Engineer: What is the target, and where is its site?

Analyst: It is a helix-turn-helix protein from Clostridium, and the site is mostly helical, mixing hydrophobic and charged side chains. All structures and outcomes here are computed predictions, plausible but unconfirmed by measurement.

Engineer: The target sequence is: MLKMKLHIRLAEKRLTQKELAQITGIRLATISGYCNDNFKMISKEHLEILCKFFKCKISDLLEYEED

The starting antibody Fv is: VH: QVQLVQSGAEVKKPGASVKVSCKAFGYTDDLLIIHWVRQAPGQGLEWVGWIILHVGQTNYAQKFQGRVTMTRDTSISTAYMELSRLRSDDTAVYYCARSYRLAAPFDIWGQGTMVTVSS VL: DIQMTQSPSSVSASVGDRVTIACRASESVSDRLNWYQQRPGKAPQLLIYAASNLYSGVPSRFSGSGSGTDFTLTINSLQPEDFATYYCQQTRLLTATFGGGTKLEIK

Analyst: Numbering is sequential along each chain. Binder residues carry VH or VL, and the rest are the target's.

Engineer: What does VH L31Q+I52M do? VH Leu31 rests on Gln22 and Ile23, and VH Ile52 on Ile23 and Phe53.

Analyst: The candidate ranks worse than the start, which remains the current lead. The model cannot place it reliably. Either change might disturb the hydrophobic fit around Ile23.

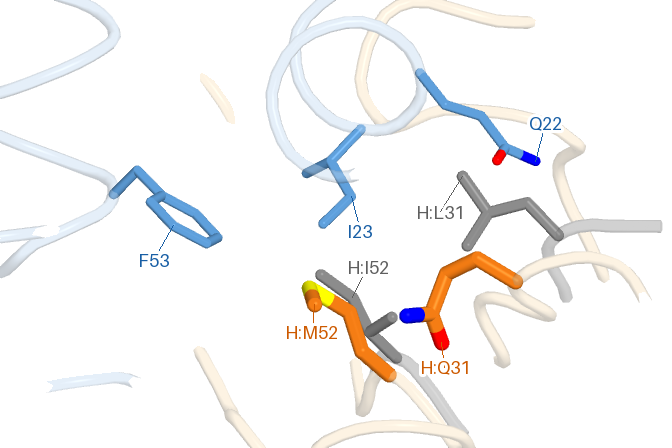
VH L31Q+I52M near Gln22, Ile23 and Phe53, with old side chains gray, new ones orange and target residues blue. Here and below, any dashes link polar atoms that lie close in one sampled model; the text goes by what most predictions agree on, which may be fewer bonds.

Engineer: And VH Y100M + VL L93F? VH Tyr100 grazes Gln22, while VL Leu93 lies against Glu48 and Lys52.

Analyst: Predicted affinity holds about level. VH Met100 still grazes Gln22, VL Phe93 only brushes Lys52, and VL Arg92 loses its salt bridge to Glu48. The lost contacts seem dispensable, but neither change is kept.

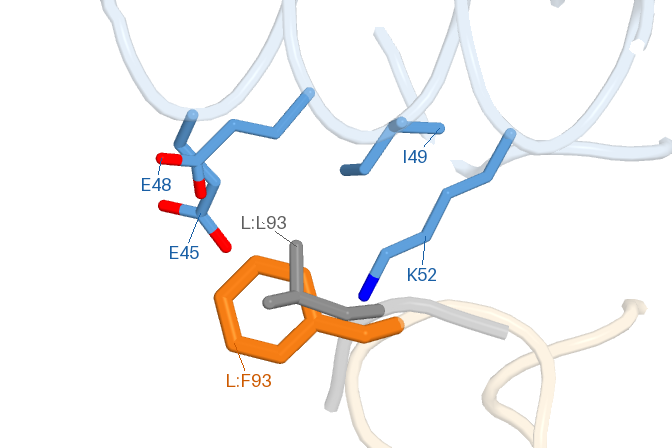
VL L93F beside target Glu48 and Lys52.

Engineer: VL Arg32 forms a salt bridge with Glu45. What about VL R32K?

Analyst: It ranks about the same, so the lead stands. Lysine keeps the charge but finds no steady contact, suggesting that this bridge adds little.

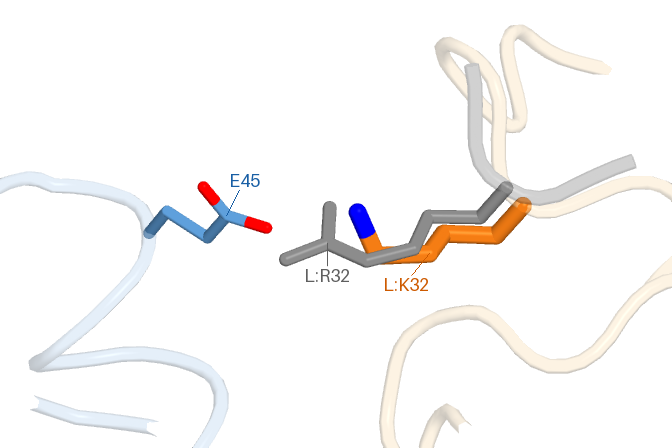
VL R32K beside target Glu45.

Engineer: VH His54, in CDR-H2, hydrogen-bonds to Glu19. How does VH H54K fare?

Analyst: Predicted affinity rises, and this becomes the current lead. VH Lys54 lies along Glu19 and forms a salt bridge with it. A long, positive side chain probably suits that carboxylate better than mostly neutral histidine.

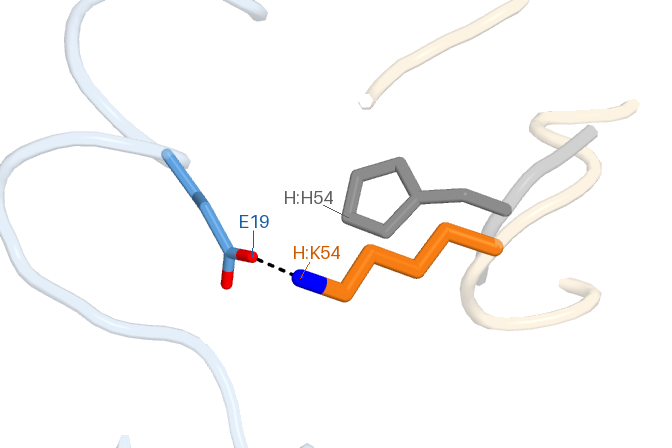
VH H54K beside target Glu19.

Engineer: VH D29K+K54H replaces that bridging lysine and an aspartate that skims Gln22. What follows?

Analyst: The modelled interaction gets weaker. VH His54 hardly reaches Glu19, and VH Lys29 has no stable partner. Contacts with Gly25, Glu45 and Glu48 also go. Undoing the Glu19 bridge is a likely cause, though VH D29K may contribute.

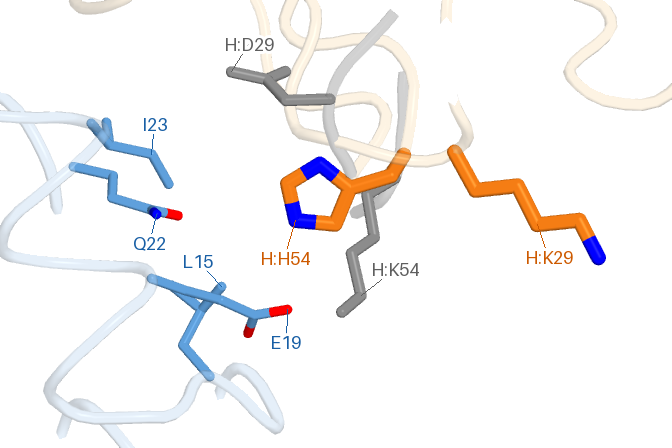
VH D29K+K54H near target Glu19 and Gln22.

Engineer: VH Gln57 hydrogen-bonds to Lys13 and the Phe53 backbone, and leans on Phe53. What happens with VH Q57Y?

Analyst: The ranking hardly moves, and the lead stays. Tyrosine bonds to the Lys13 backbone and lies against Lys13 and Leu15, while packing on Glu19 and Gly25 is lost elsewhere. Gains and losses may cancel.

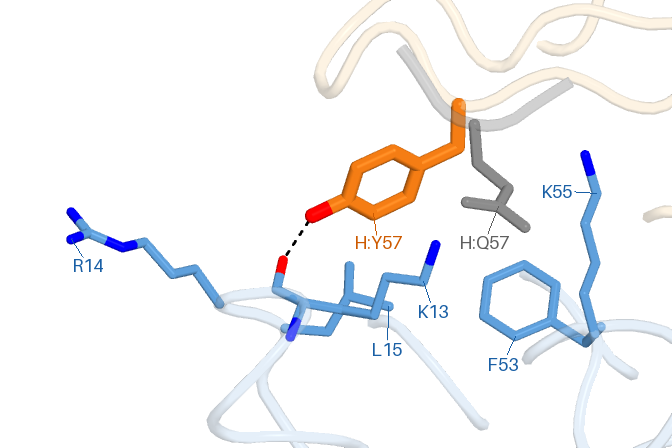
VH Q57Y among target Lys13, Leu15 and Phe53.

Engineer: In CDR-H3, VH Arg101 sits against Gly25. What about VH R101V?

Analyst: By the model, this candidate is less likely to bind. Valine meets Gln22 instead. VH Leu102 leaves Phe53 and VL Leu93 leaves Glu48, although VL Arg92 gains a bridge to Glu45. The short, branched residue may reseat the loop unfavorably.

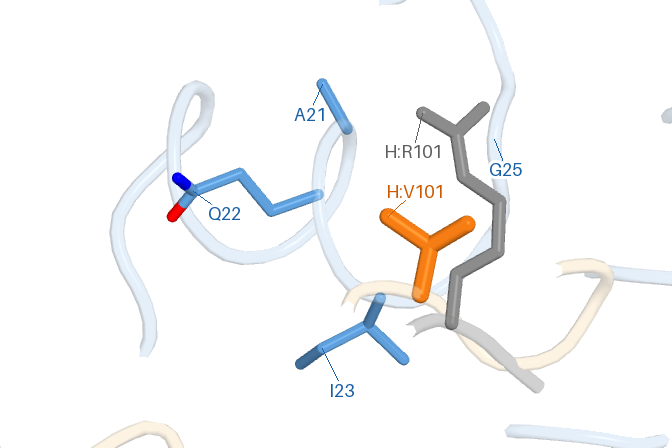
VH R101V near target Gln22 and Gly25.

Engineer: And VH D29H, at the aspartate skimming Gln22?

Analyst: Predicted affinity is essentially unchanged, as is the lead. Histidine skims Gln22 too, suggesting a peripheral position. Contacts with Gly25 and Glu48 disappear elsewhere at no evident cost.

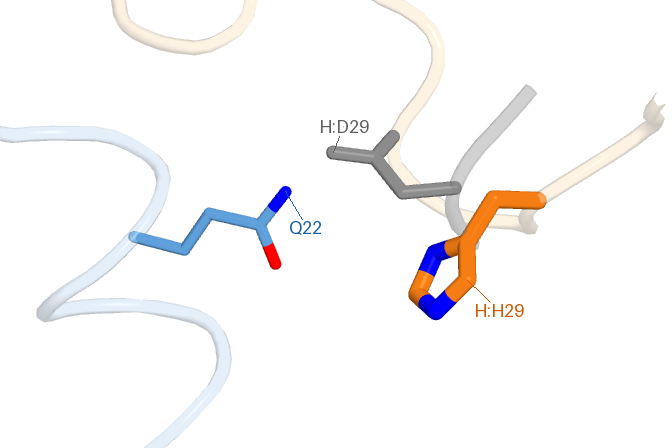
VH D29H beside target Gln22.

Engineer: Consider VH L31D+L102Y. VH Leu31 contacts Glu19, Gln22 and Ile23. VH Leu102 touches Ile23 and Phe53, and bonds backbone to backbone with Ile23.

Analyst: Predicted affinity falls sharply, and no dependable pose emerges. Aspartate might repel Glu19, and tyrosine might crowd the space by Ile23, but their effects cannot be separated.

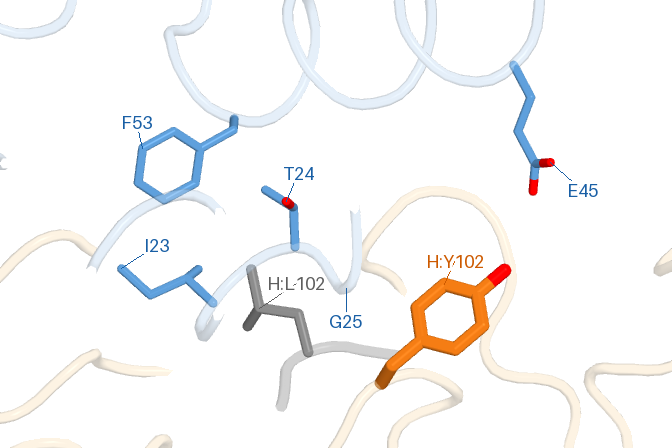
VH L102Y laid onto the earlier design's pose, near target Ile23 and Phe53.

Engineer: What does VH L31I do at that same spot against Glu19, Gln22 and Ile23?

Analyst: It ranks level with the current lead and is not adopted. Isoleucine keeps the same partners, so a similarly sized hydrophobic residue apparently suffices.

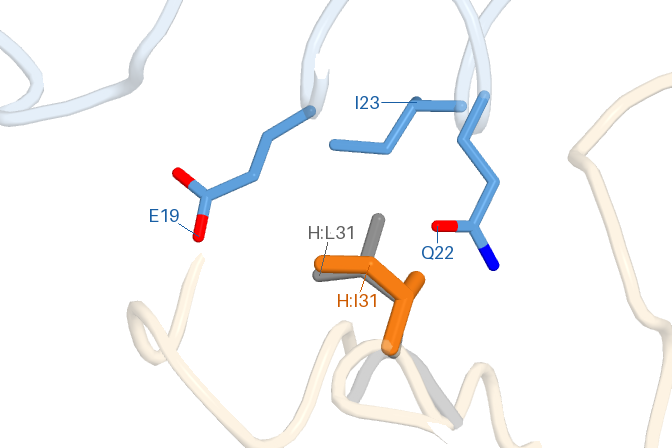
VH L31I against target Glu19, Gln22 and Ile23.

Engineer: How about VH I52V+A103M? VH Ile52 touches Ile23 and Phe53, while VH Ala103 has no lasting contact.

Analyst: The modelled interface improves, and both changes enter the current lead. VH Val52 keeps only Ile23, VH Met103 reaches Ile49, and VL Leu93 stops resting on Lys52. Methionine's flexible hydrophobic reach plausibly helps, though neither change appears alone.

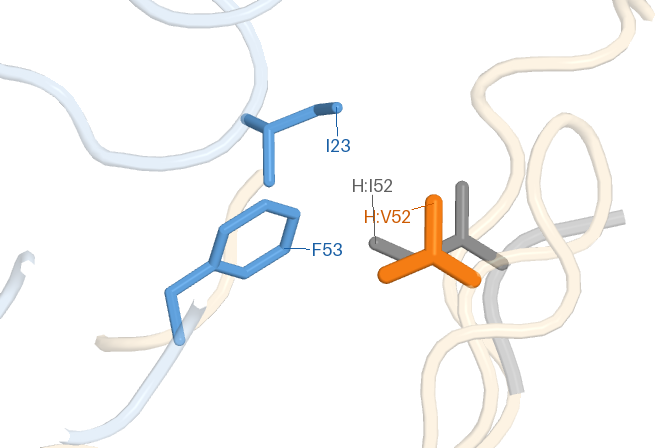
VH I52V near target Ile23 and Phe53.

Engineer: VH Q57A + VL R32H changes the glutamine bonded to Lys13 and Phe53, and the arginine paired with Glu45. The result?

Analyst: It ranks worse. VH Ala57 still touches Phe53 but loses the hydrogen bonds, VL His32 holds nothing steadily, and VL Leu93 leaves Glu48. Since the Glu45 bridge seemed expendable earlier, the missing hydrogen bonds are the likelier cause.

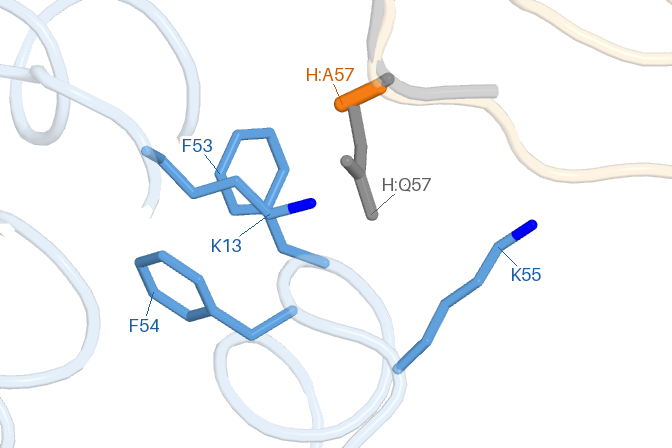
VH Q57A near target Lys13 and Phe53.

Engineer: And VH Y100L+P105G? VH Tyr100 brushes Gln22, and VH Pro105 has no steady target partner.

Analyst: The modelled interaction gets stronger, making this the current lead. Neither new residue adds a contact, but VH Ile33 now meets Ile23. The pair may let CDR-H3 settle differently, although their own contacts don't explain the gain.

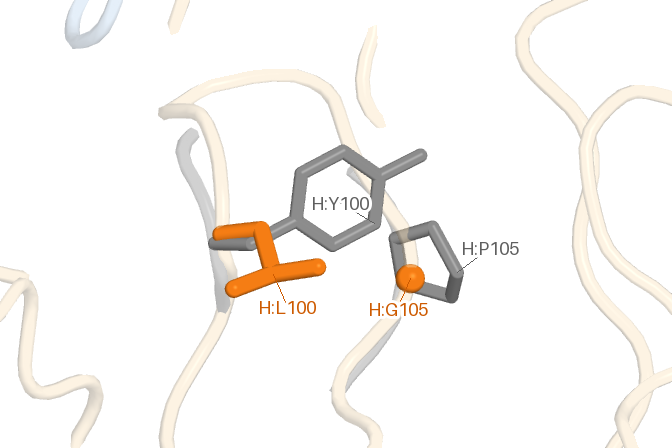
VH Y100L+P105G, with no target residue close enough to draw.

Engineer: VH Leu102 holds Ile23 and Phe53, and VH Met103 touches Ile49. What comes of VH L102R+M103E?

Analyst: The modelled interface deteriorates. Both positions lose those partners: VH Arg102 lies against Gly25, which VH Glu103 just grazes, while VL Leu93 picks up Ile49. Charged side chains probably suit this hydrophobic patch poorly.

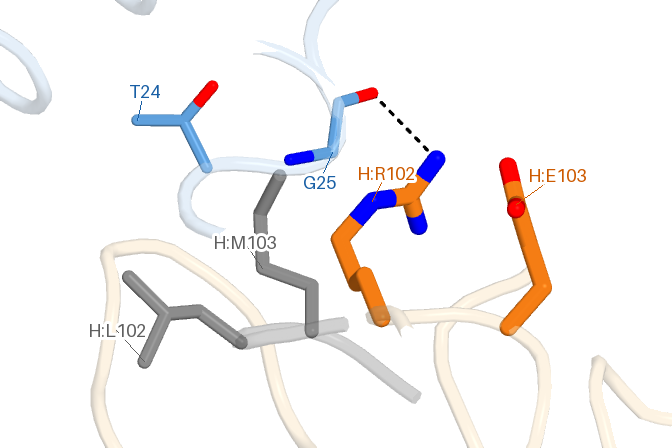
VH L102R+M103E near target Thr24 and Gly25, with the old binder laid onto the new pose.

Engineer: What about VH I33F+L102V? Both old residues contact Ile23, and the leucine also meets Phe53.

Analyst: It ranks far worse. VH Phe33 covers Gln22 and Ile23, but VH Val102 loses its hold, backbone bond included. VH Val52 leaves Ile23, and VL Leu93 trades Glu48 for Ile49. The ring may crowd its neighbors, or valine may be too short.

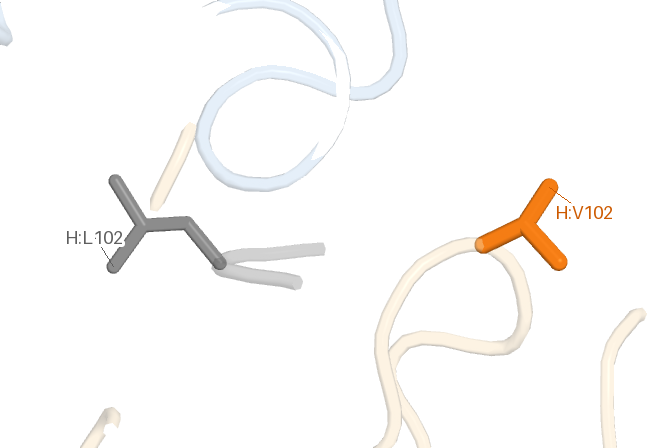
VH L102V, with the old binder laid onto the new pose and no target residue close enough to draw.

Engineer: And VH Q57R+R101Y, where the glutamine bonds to Lys13 and Phe53 and the arginine meets Gly25?

Analyst: Predicted affinity falls steeply. VH Arg57 keeps the Phe53 backbone bond but sits close to Lys13 and Lys55. VH Tyr101 lies on Thr24 and Gly25, and VH Trp50 loses Phe53. Charge repulsion is plausible, though VH R101Y may share the cost.

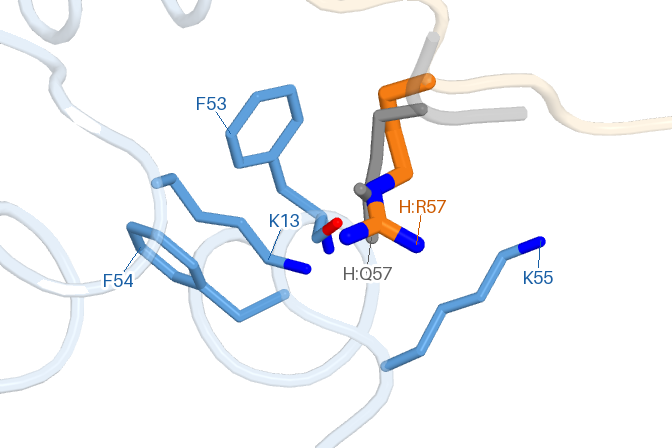
VH Q57R among target Lys13, Phe53 and Lys55.

Engineer: VH W50R+Q57Y changes that glutamine and the tryptophan resting on Phe53. How does it compare?

Analyst: The model makes it far less likely to bind. VH Arg50 finds no stable contact, while VH Tyr57 touches Lys13, Phe53 and Phe54 and bonds to the Phe54 backbone. VH Q57Y alone was neutral in an earlier lead, which points to the lost aromatic packing of VH Trp50.

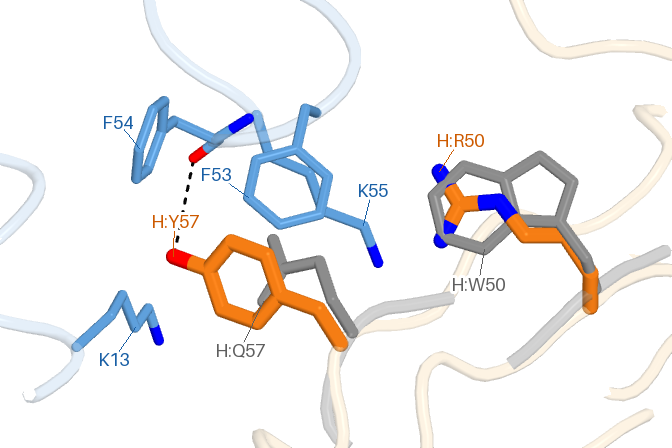
VH W50R+Q57Y near target Lys13, Phe53 and Phe54.

Engineer: Which candidate is best overall?

Analyst: The one carrying VH I52V+H54K+Y100L+A103M+P105G. It ranks far better than the start, with a confidently predicted interface. Its sequence is: VH: QVQLVQSGAEVKKPGASVKVSCKAFGYTDDLLIIHWVRQAPGQGLEWVGWIVLKVGQTNYAQKFQGRVTMTRDTSISTAYMELSRLRSDDTAVYYCARSLRLMAGFDIWGQGTMVTVSS VL: DIQMTQSPSSVSASVGDRVTIACRASESVSDRLNWYQQRPGKAPQLLIYAASNLYSGVPSRFSGSGSGTDFTLTINSLQPEDFATYYCQQTRLLTATFGGGTKLEIK

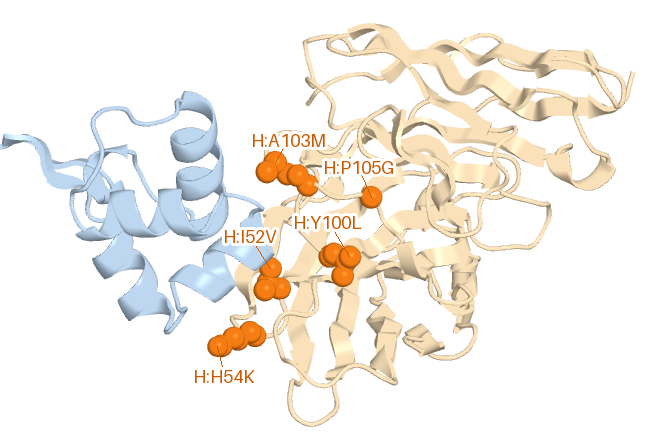
The final complex, with the target pale blue, the binder pale orange and side chains that differ from the start as orange spheres.

Engineer: So what does this target want from a binder?

Analyst: The predictions favor hydrophobic cover over Ile23, Ile49 and Phe53: leucine or isoleucine at VH 31, tryptophan at VH 50, and leucine at VH 102 with its backbone bond to Ile23. VH Ile33, VH Val52, VH Met103 and VL Leu94 complete that surface. Around it, they favor lysine at VH 54 facing Glu19, an uncharged hydrogen-bonding residue at VH 57, and arginine at VH 101. The VL salt bridges appear to matter less.

They disfavor valine at VH 101 and, judging from paired changes, charges in the hydrophobic patch, poorly sized replacements for VH Leu102, and positive charge beside Lys13 and Lys55.